# Mutational analysis of a nanobody designed against CcmA

The target was CcmA, a bactofilin-family protein from Fibrobacter.

Target sequence: MASKNEQEFTQVGRSVQVNGDIAGKTDLRIAGKVYGNVFIDGELILEKLAIIEGDVKCGTAILAGAIKGNVECNGKLILQDNAKIIGNVKAEQLVINEGAIFQGACDMNETPAGKKEKQSTTSIK

Starting nanobody, numbered sequentially along the chain: QVQLVESGGGLVQAGGSLRLSCAASGSISSILEWGWYRQAPGKQRELVAAITLLGRLKYADSVKGRFTLSRDNAKNTVYLQMNSLKPEDTAVYYCNVGADGEYWGQGTQVTVSS

Structure prediction before any mutation:
């Protein structure tokens, strides 16, 4: 039947501390601590008690832990209960659930409606 | 505090189908991911399928193409459609929710006879 795209999936366990950047074409689930930037193209899940100190870029994110740094998502960013962001956020959509803490500025860019650049060189006979 | 109610298990002949469901209630705003795990006698519990809050799906290789996990957000319920069942699928199936902790259902027996 229809083939399924298999996105790579990466985990950082509760007992793990990363000192440095994580980058890749992957979904990423972090239960431990990252002191560095996280630049992925997939879905980021940050578990409760997990910490990122650095900037984050991702496709989408579901956060239950804490981030100290700027967060940029191409799509939806969800702050679950008691999640914390200290820094600026850029996302298409932001959901902040009860008990979450967000301290910083948020820019939720709308997709520009009707913006089309046409290269038009029209040859007429 | 998340409560899980499982249903849908039973006895079925090889090649048959079953649909498991798991309804979540309580502190559901903390949920990050729903999953189904299974454990056969004498074996370790293994992931069967999972779906994240934003809809990302994962399946064990042994069930790909036969099992389909879906979620009804309005009912806070996930479903596992199990088709083309084999005797090796016989196990206790557990609903799991990852949230502010891990929550587990009580398990439902699936038995596939030849």
């Amino acid at each position: 039947m229809a083939s399924k795209n298999e996105q790579e999936f990466t985990q950082v366990g509760r007992s793990v501390q990363v000192n440095g950047d994580i980058a890749g074409k992957t979904d990423l689930r972090i239960a431990g601590k990252v002191y560095g930037n996280v630049f992925i193209d997939g879905e980021l899940i940050l578990e409760k008690l997990a910490i990122i100190e650095g900037d984050v870029k991702c496709g989408t994110a579901i956060l239950a832990g804490a981030i100290k740094g700027n967060v940029e998502c191409n799509g939806k960013l969800i702050l679950q209960d008691n999640a914390k962001i200290i820094g600026n956020v850029k996302a298409e959509q932001l959901v902040i659930n009860e008990g979450a803490i967000f301290q910083g500025a948020c820019d939720m860019n709308e997709t520009p409606a009707g913006k089309k650049e046409k290269q038009s060189t029209t040859s007429i006979k | 505090q998340v409560q899980l109610v499982e249903s849908g298990g039973g006895l079925v002949q090889a090649g048959g189908s079953l649909r498991l469901s798991c309804a979540a209630s309580g502190s559901i705003s903390s949920i990050l991911e729903w999953g189904w795990y299974r454990q056969a006698p004498g074996k370790q519990r293994e992931l069967v399928a999972a779906i994240t809050l934003l809809g990302r799906l994962k399946y064990a290789d042994s069930v790909k193409g036969r099992f389909t996990l879906s979620r009804d957000n309005a009912k806070n319920t996930v479903y596992l459609q199990m088709n083309s069942l084999k005797p090796e699928d016989t196990a206790v199936y557990y609903c799991n929710v990852g949230a502010d902790g891990e929550y587990w259902g009580q398990g439902t027996q699936v038995t596939v006879s030849s």

All structures and binding changes came from computational modelling, and none was measured.

## 1. Asp100Asn

With Asp100Asn in CDR3, the predicted interface was about as good as that of the parent sequence, which was retained. Asp100 had only grazed target Lys48, whereas Asn100 rested against it. The negative charge here therefore seemed dispensable.

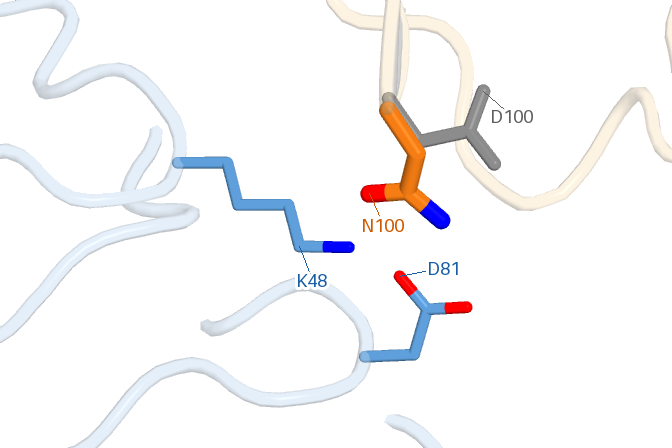
Asp100Asn near target Lys48 and Asp81, with the old side chain gray, the new one orange and target residues blue. Each close-up shows one of several predicted models, with close polar atoms joined by dashes; the description keeps to bonds found in a majority of the models.

## 2. Leu54Val

The candidate carrying Leu54Val in CDR2 had far lower predicted affinity than the parent sequence. Leu54 had lain against target Thr60, Ile62, Lys76 and Ile78, and the candidate could not be placed reliably. Valine, shorter and branched nearer the backbone, probably could not reach across this largely nonpolar patch.

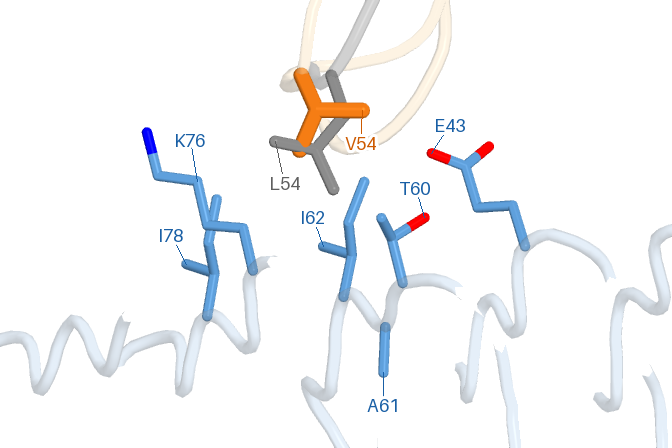
Leu54Val with target Thr60, Ile62, Lys76 and Ile78.

## 3. Thr52Tyr and Leu53Met

When CDR2 received Thr52Tyr and Leu53Met, predicted affinity fell sharply. Thr52 had hydrogen-bonded to target Glu43 and touched Ile45, while Leu53 had contacted target Ile62, Ile78 and Gln80. No dependable binding mode emerged. A bulky ring replacing threonine may have crowded the interface, although the mutations were not separated.

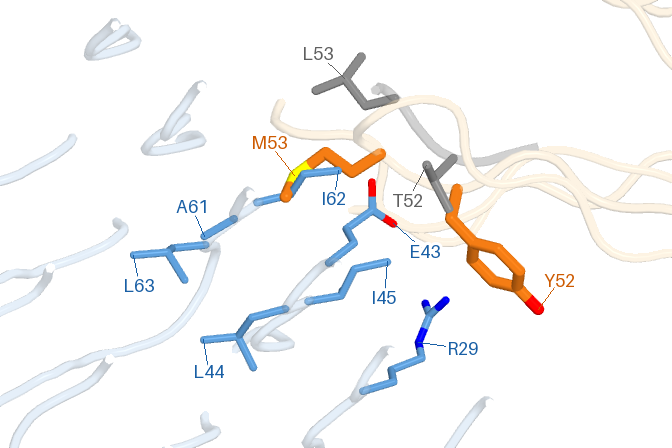
Thr52Tyr and Leu53Met, overlaid on the parent's pose, near target Glu43, Ile45 and Ile62.

## 4. Ser29Val and Asp100Tyr

Ser29Val in CDR1 with Asp100Tyr in CDR3 was predicted to weaken binding. Ser29 had formed a backbone hydrogen bond to target Gln80, and Asp100 had lightly touched target Lys48. The candidate's placement was uncertain, and these sparse contacts did not reveal which mutation was responsible.

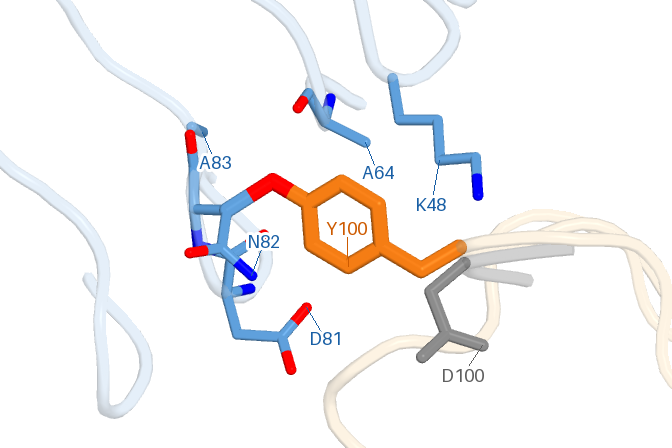
Asp100Tyr near target Lys48 and Asp81.

## 5. Thr52Ser

Thr52Ser in CDR2 appeared in the model to improve binding, and this candidate became the parent sequence. Serine kept the hydrogen bond to target Glu43 but gave up threonine's packing against Glu43 and Ile45.

Elsewhere, binder Tyr37 gained a hydrogen bond to target Gln11, and binder Ile31 lost its backbone bond to target Gln80. Binder Glu33 now touched target Ile45 but also approached the like-charged Glu43. Removing a methyl group may have let the nanobody settle more favorably.

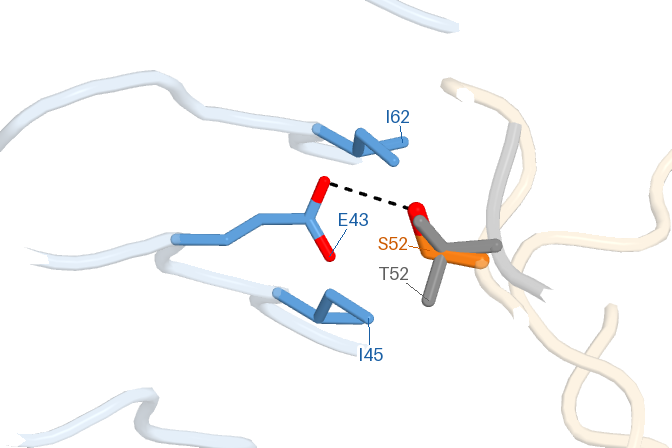
Thr52Ser with target Glu43, Ile45 and Ile62.

## 6. Glu33Leu and Asp100Asn

With Glu33Leu in CDR1 and Asp100Asn in CDR3, the predicted interface was better than that of the parent sequence, and both mutations were carried forward. Glu33 had formed a salt bridge with target Arg29 while sitting close to target Glu43. Leu33 packed against target Phe9 and Ile45 instead. Asn100 again rested on target Lys48, and binder Lys58 gained a salt bridge to target Asp27.

Because Asp100Asn alone had been neutral in the starting design, Leu33 probably supplied the gain, with hydrophobic contact and relief of repulsion outweighing the lost Arg29 bridge.

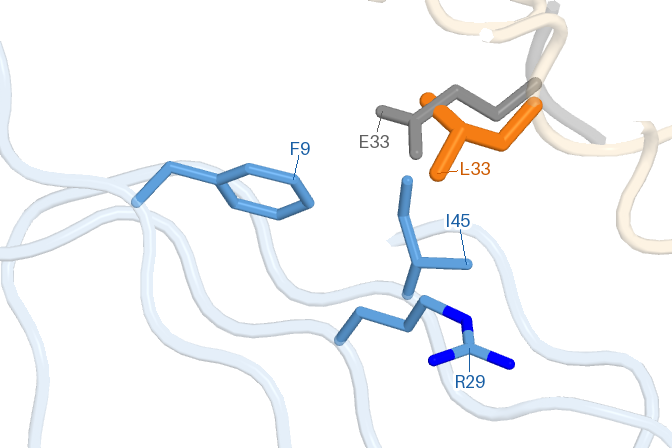
Glu33Leu with target Phe9, Arg29 and Ile45.

## 7. Ser30Tyr and Asn100Phe

The candidate combining Ser30Tyr in CDR1 with Asn100Phe in CDR3 had much lower predicted affinity and no well-defined pose. Ser30 had only brushed target Gln80, and Asn100 had lain against target Lys48. Aromatic rings may have suited these polar sites poorly, but neither mutation was tested alone.

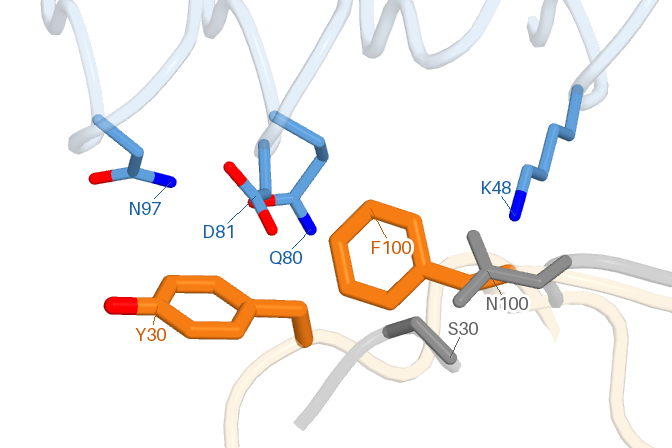
Ser30Tyr and Asn100Phe near target Lys48, Gln80 and Asp81.

## 8. Leu33Asp and Leu54Asp

On introduction of Leu33Asp in CDR1 and Leu54Asp in CDR2, predicted affinity dropped steeply, and the complex could not be modelled reliably. Leu33 had covered target Phe9 and Ile45, and Leu54 target Ile62 and Ile78. Burying carboxylates against nonpolar side chains costs hydration energy, which plausibly explained the loss.

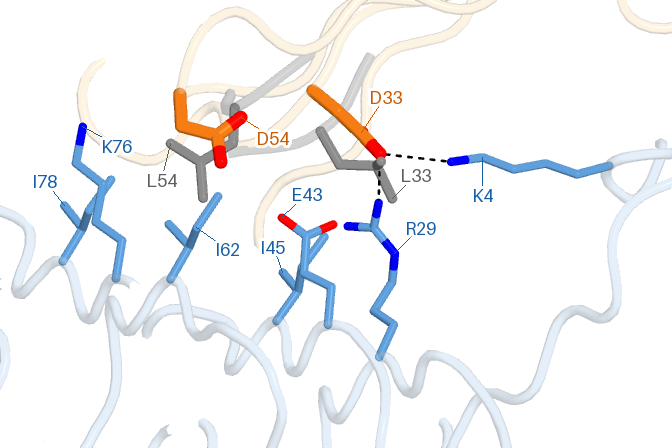
Leu33Asp and Leu54Asp with target Arg29, Glu43, Ile45, Ile62 and Ile78.

## 9. Leu32Phe and Asn100Ser

Leu32Phe in CDR1 with Asn100Ser in CDR3 was predicted to weaken binding greatly. Leu32 had been central, contacting target Ile45, Glu47, Ile62, Ala64 and Gln80, while Asn100 had touched target Lys48. With no trustworthy pose for the candidate, the loss could not be traced to either site.

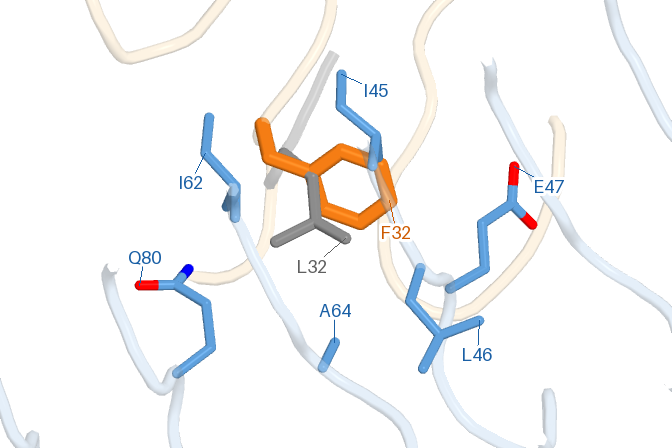
Leu32Phe with target Ile45, Glu47, Ile62, Ala64 and Gln80.

## 10. Arg56Tyr

Arg56Tyr in CDR2 appeared in the model to impair binding. Arg56 had packed against target Asp27 and Glu43 and formed a salt bridge with Asp27. Tyrosine kept only the Glu43 contact, and binder Leu32 lost touch with target Ile62. This acidic patch seemed to prefer a positive charge.

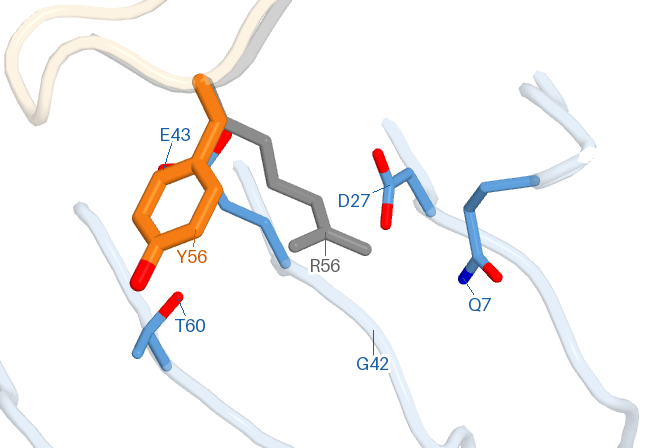
Arg56Tyr with target Asp27 and Glu43.

## 11. Leu32Tyr and Asn100Arg

With Leu32Tyr in CDR1 and Asn100Arg in CDR3, the predicted interface was far worse than that of the parent sequence. Tyr32 kept leucine's contacts except that with target Glu47. Position 100 left target Lys48, and the arginine formed a salt bridge with target Asp81.

Binder Leu33, Leu53 and Leu54 gained some packing, but three polar links between binder and target disappeared: Tyr37 to Gln11, Lys58 to Glu43 and Glu102 to Arg29. The new salt bridge may have accompanied a shift that cost more than it returned.

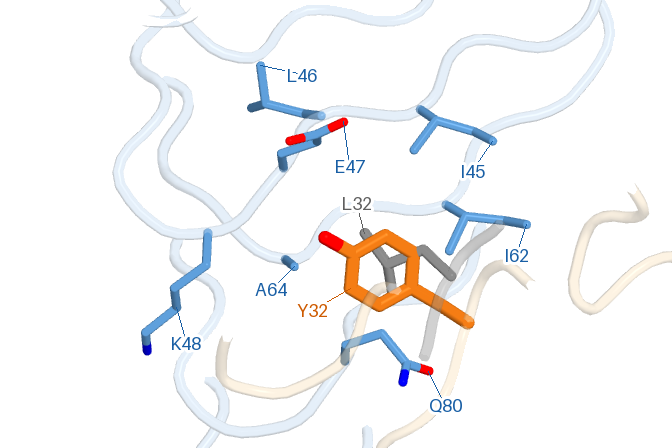
Leu32Tyr with target Ile45, Glu47, Ile62, Ala64 and Gln80.

## 12. Leu32His and Gly101Trp

The candidate bearing Leu32His in CDR1 and Gly101Trp in CDR3 had far lower predicted affinity and could not be positioned with confidence. Gly101 had only skimmed target Arg14. Histidine may have replaced leucine poorly against target Ile45 and Ile62, or tryptophan may have distorted CDR3.

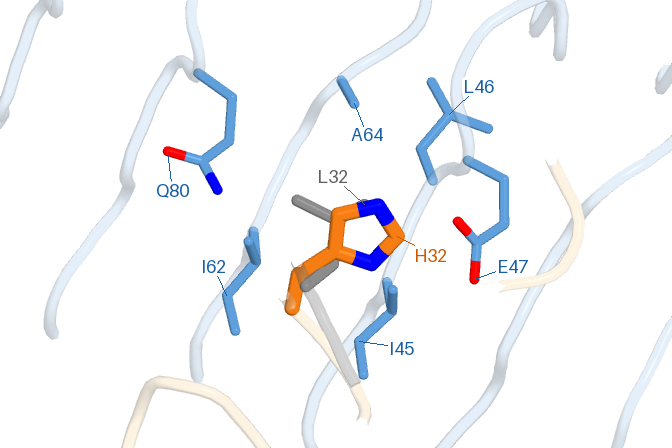
Leu32His with target Ile45, Glu47, Ile62 and Ala64.

## 13. Lys58Glu

When CDR2 was modified by Lys58Glu, predicted affinity fell sharply, leaving no reliable binding mode. Lys58 had rested on target Phe9 and formed salt bridges with target Asp27 and Glu43. Reversing the charge presumably turned both attractions into repulsions.

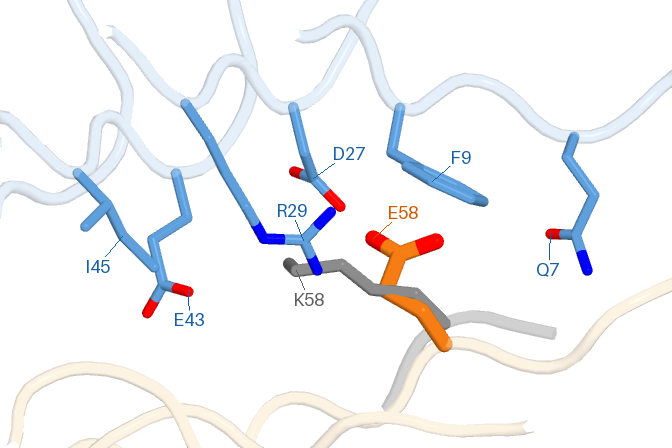
Lys58Glu with target Phe9, Asp27 and Glu43.

## 14. Ser29Phe

Ser29Phe in CDR1 was predicted to weaken binding. The backbone hydrogen bond from Ser29 to target Gln80 was lost, and phenylalanine made only glancing contact with that residue. The larger side chain may have displaced the loop without finding a nonpolar partner.

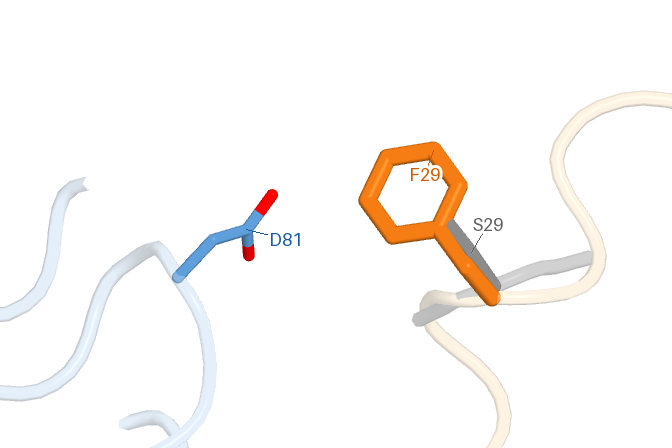
Ser29Phe near target Asp81.

## 15. Arg56Tyr and Ala99Glu

Arg56Tyr in CDR2 with Ala99Glu in CDR3 appeared in the model to impair binding. Tyr56 again kept the contact with target Glu43 and lost the salt bridge to Asp27. Position 99 merely exchanged a marginal contact with target Lys48 for one with Glu47. The result resembled Arg56Tyr alone, so the glutamate offered no evident compensation.

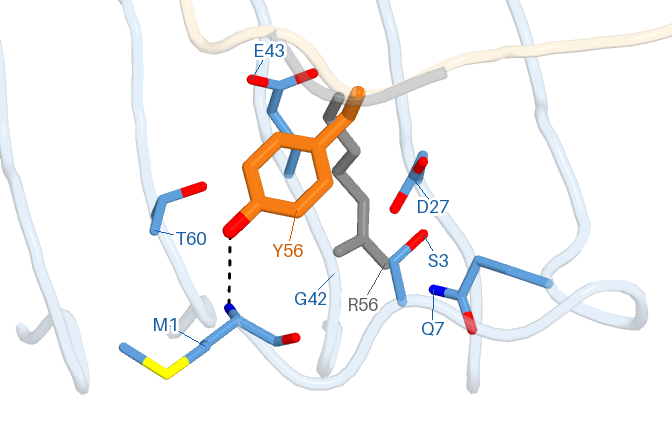
Arg56Tyr with target Asp27, Gly42 and Glu43.

## 16. Ser52Asn

With Ser52Asn in CDR2, the predicted interface was much worse than that of the parent sequence, and the pose was unresolved. Ser52 had hydrogen-bonded to target Glu43. Asparagine can also donate such a bond, so its greater size or different geometry was the likely problem, consistent with serine outperforming threonine.

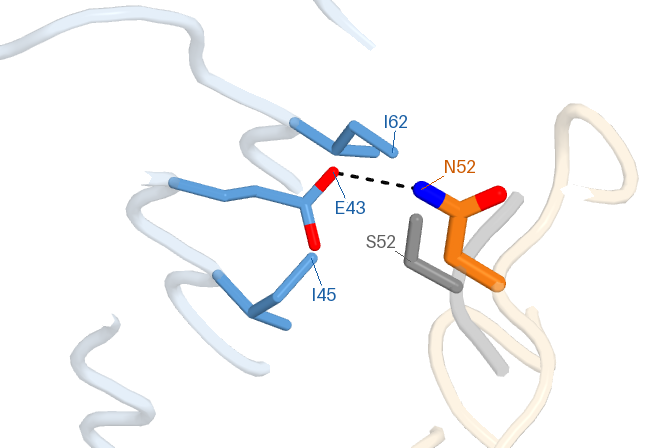
Ser52Asn with target Glu43, Ile45 and Ile62.

## 17. Ser52Pro and Leu53Ile

The candidate with Ser52Pro and Leu53Ile in CDR2 had greatly reduced predicted affinity and no credible pose. Proline could not replace serine's hydrogen bond to target Glu43 and would constrain the backbone. Isoleucine may also have disturbed the contact of Leu53 with target Ile62, and the effects were not separable.

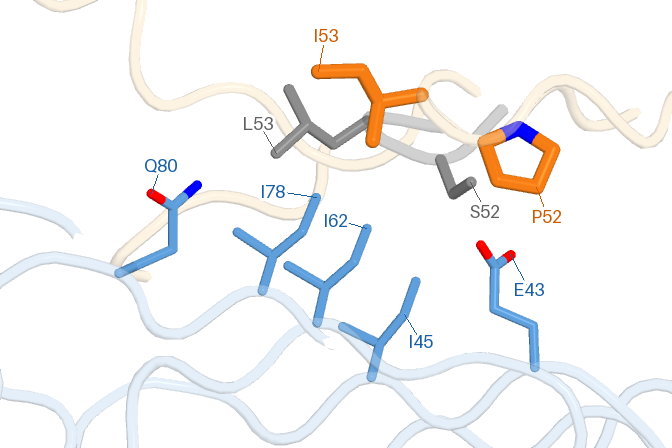
Ser52Pro and Leu53Ile with target Glu43, Ile45, Ile62 and Ile78.

## 18. Leu32Ile and Asn100Phe

When Leu32Ile in CDR1 was paired with Asn100Phe in CDR3, predicted affinity dropped steeply, and placement was again uncertain. Isoleucine's branching may have upset the packing around target Ile45 and Ile62. However, Asn100Phe, beside target Lys48, had also featured in the large loss of candidate 7.

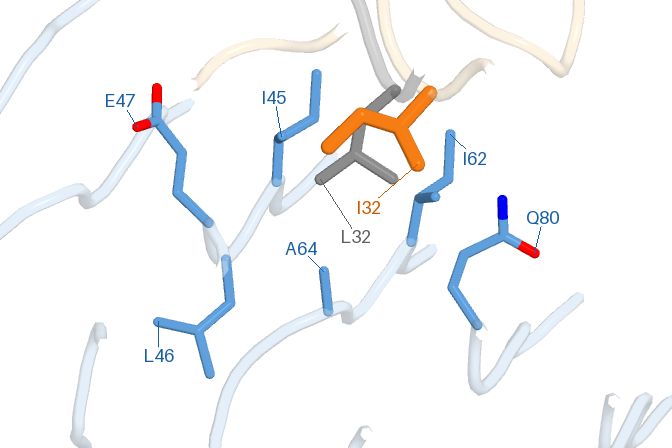
Leu32Ile with target Ile45, Glu47, Ile62 and Ala64.

## 19. Leu32Tyr and Gly98Ser

Leu32Tyr in CDR1 with Gly98Ser in CDR3 was predicted to strengthen binding, and both mutations were kept. Tyr32 preserved all of leucine's packing and added a hydrogen bond to target Glu47. Gly98 had scarcely reached Glu47, whereas Ser98 also hydrogen-bonded to it. Binder Leu53 lost contact with target Ile62.

Two hydroxyl donors plausibly suited this carboxylate, although neither mutation was isolated. The contrast with candidate 11 suggested that the value of Tyr32 depended on the accompanying CDR3 mutation.

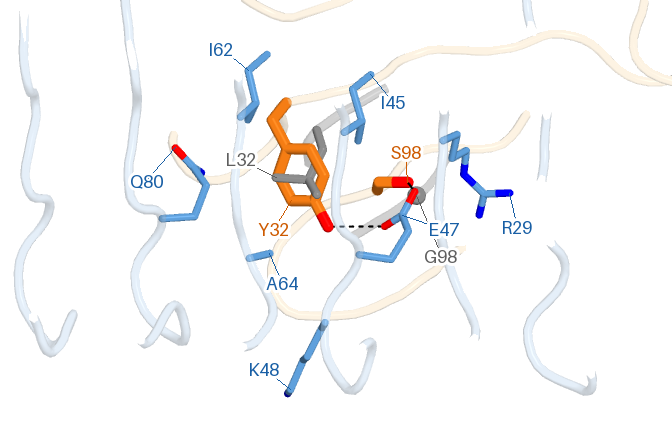
Leu32Tyr and Gly98Ser with target Ile45, Glu47, Lys48 and Ile62.

## Final design and target preferences

Candidate 19 was the best overall, with a confidently modelled interface and far better predicted binding than the starting design. It carried Leu32Tyr, Glu33Leu, Thr52Ser, Gly98Ser and Asp100Asn.

Final sequence: QVQLVESGGGLVQAGGSLRLSCAASGSISSIYLWGWYRQAPGKQRELVAAISLLGRLKYADSVKGRFTLSRDNAKNTVYLQMNSLKPEDTAVYYCNVSANGEYWGQGTQVTVSS

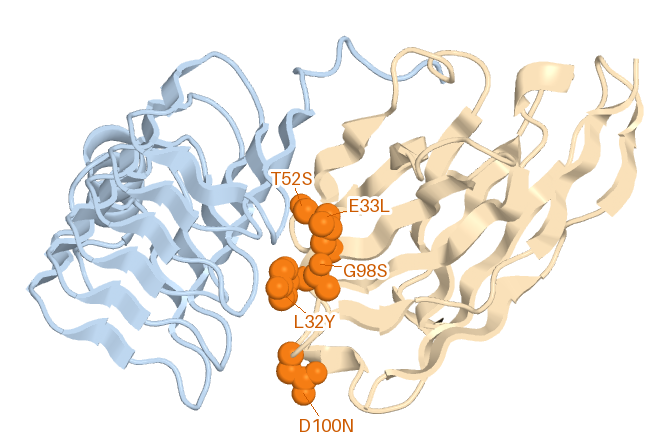
The final complex, with the target pale blue, the binder pale orange and side chains differing from the start as orange spheres.

The predictions favored hydrophobic coverage of the target's strands: binder Tyr32 on Ile45, Ile62 and Ala64, Leu33 on Ile45, and Leu54 on Thr60, Ile62 and Ile78. Framework Leu47 covered target Phe9.

Around this core, they favored positive side chains at binder positions 56 and 58, facing target Asp27 and Glu43, and a small hydroxyl-bearing residue at 52 for Glu43. Binder Tyr32 and Ser98 together supplied hydrogen bonds to target Glu47. Binder Tyr37, Asn100 and Glu102 added polar links to target Gln11, Lys48 and Arg29, respectively.

The predictions disfavored shortening binder Leu54, enlarging Ser52 or Ser29, and removing or reversing the positive charges at 56 and 58. On the weaker evidence of paired mutations, they also argued against acidic residues at binder positions 33 and 54 and bulky ones at 100.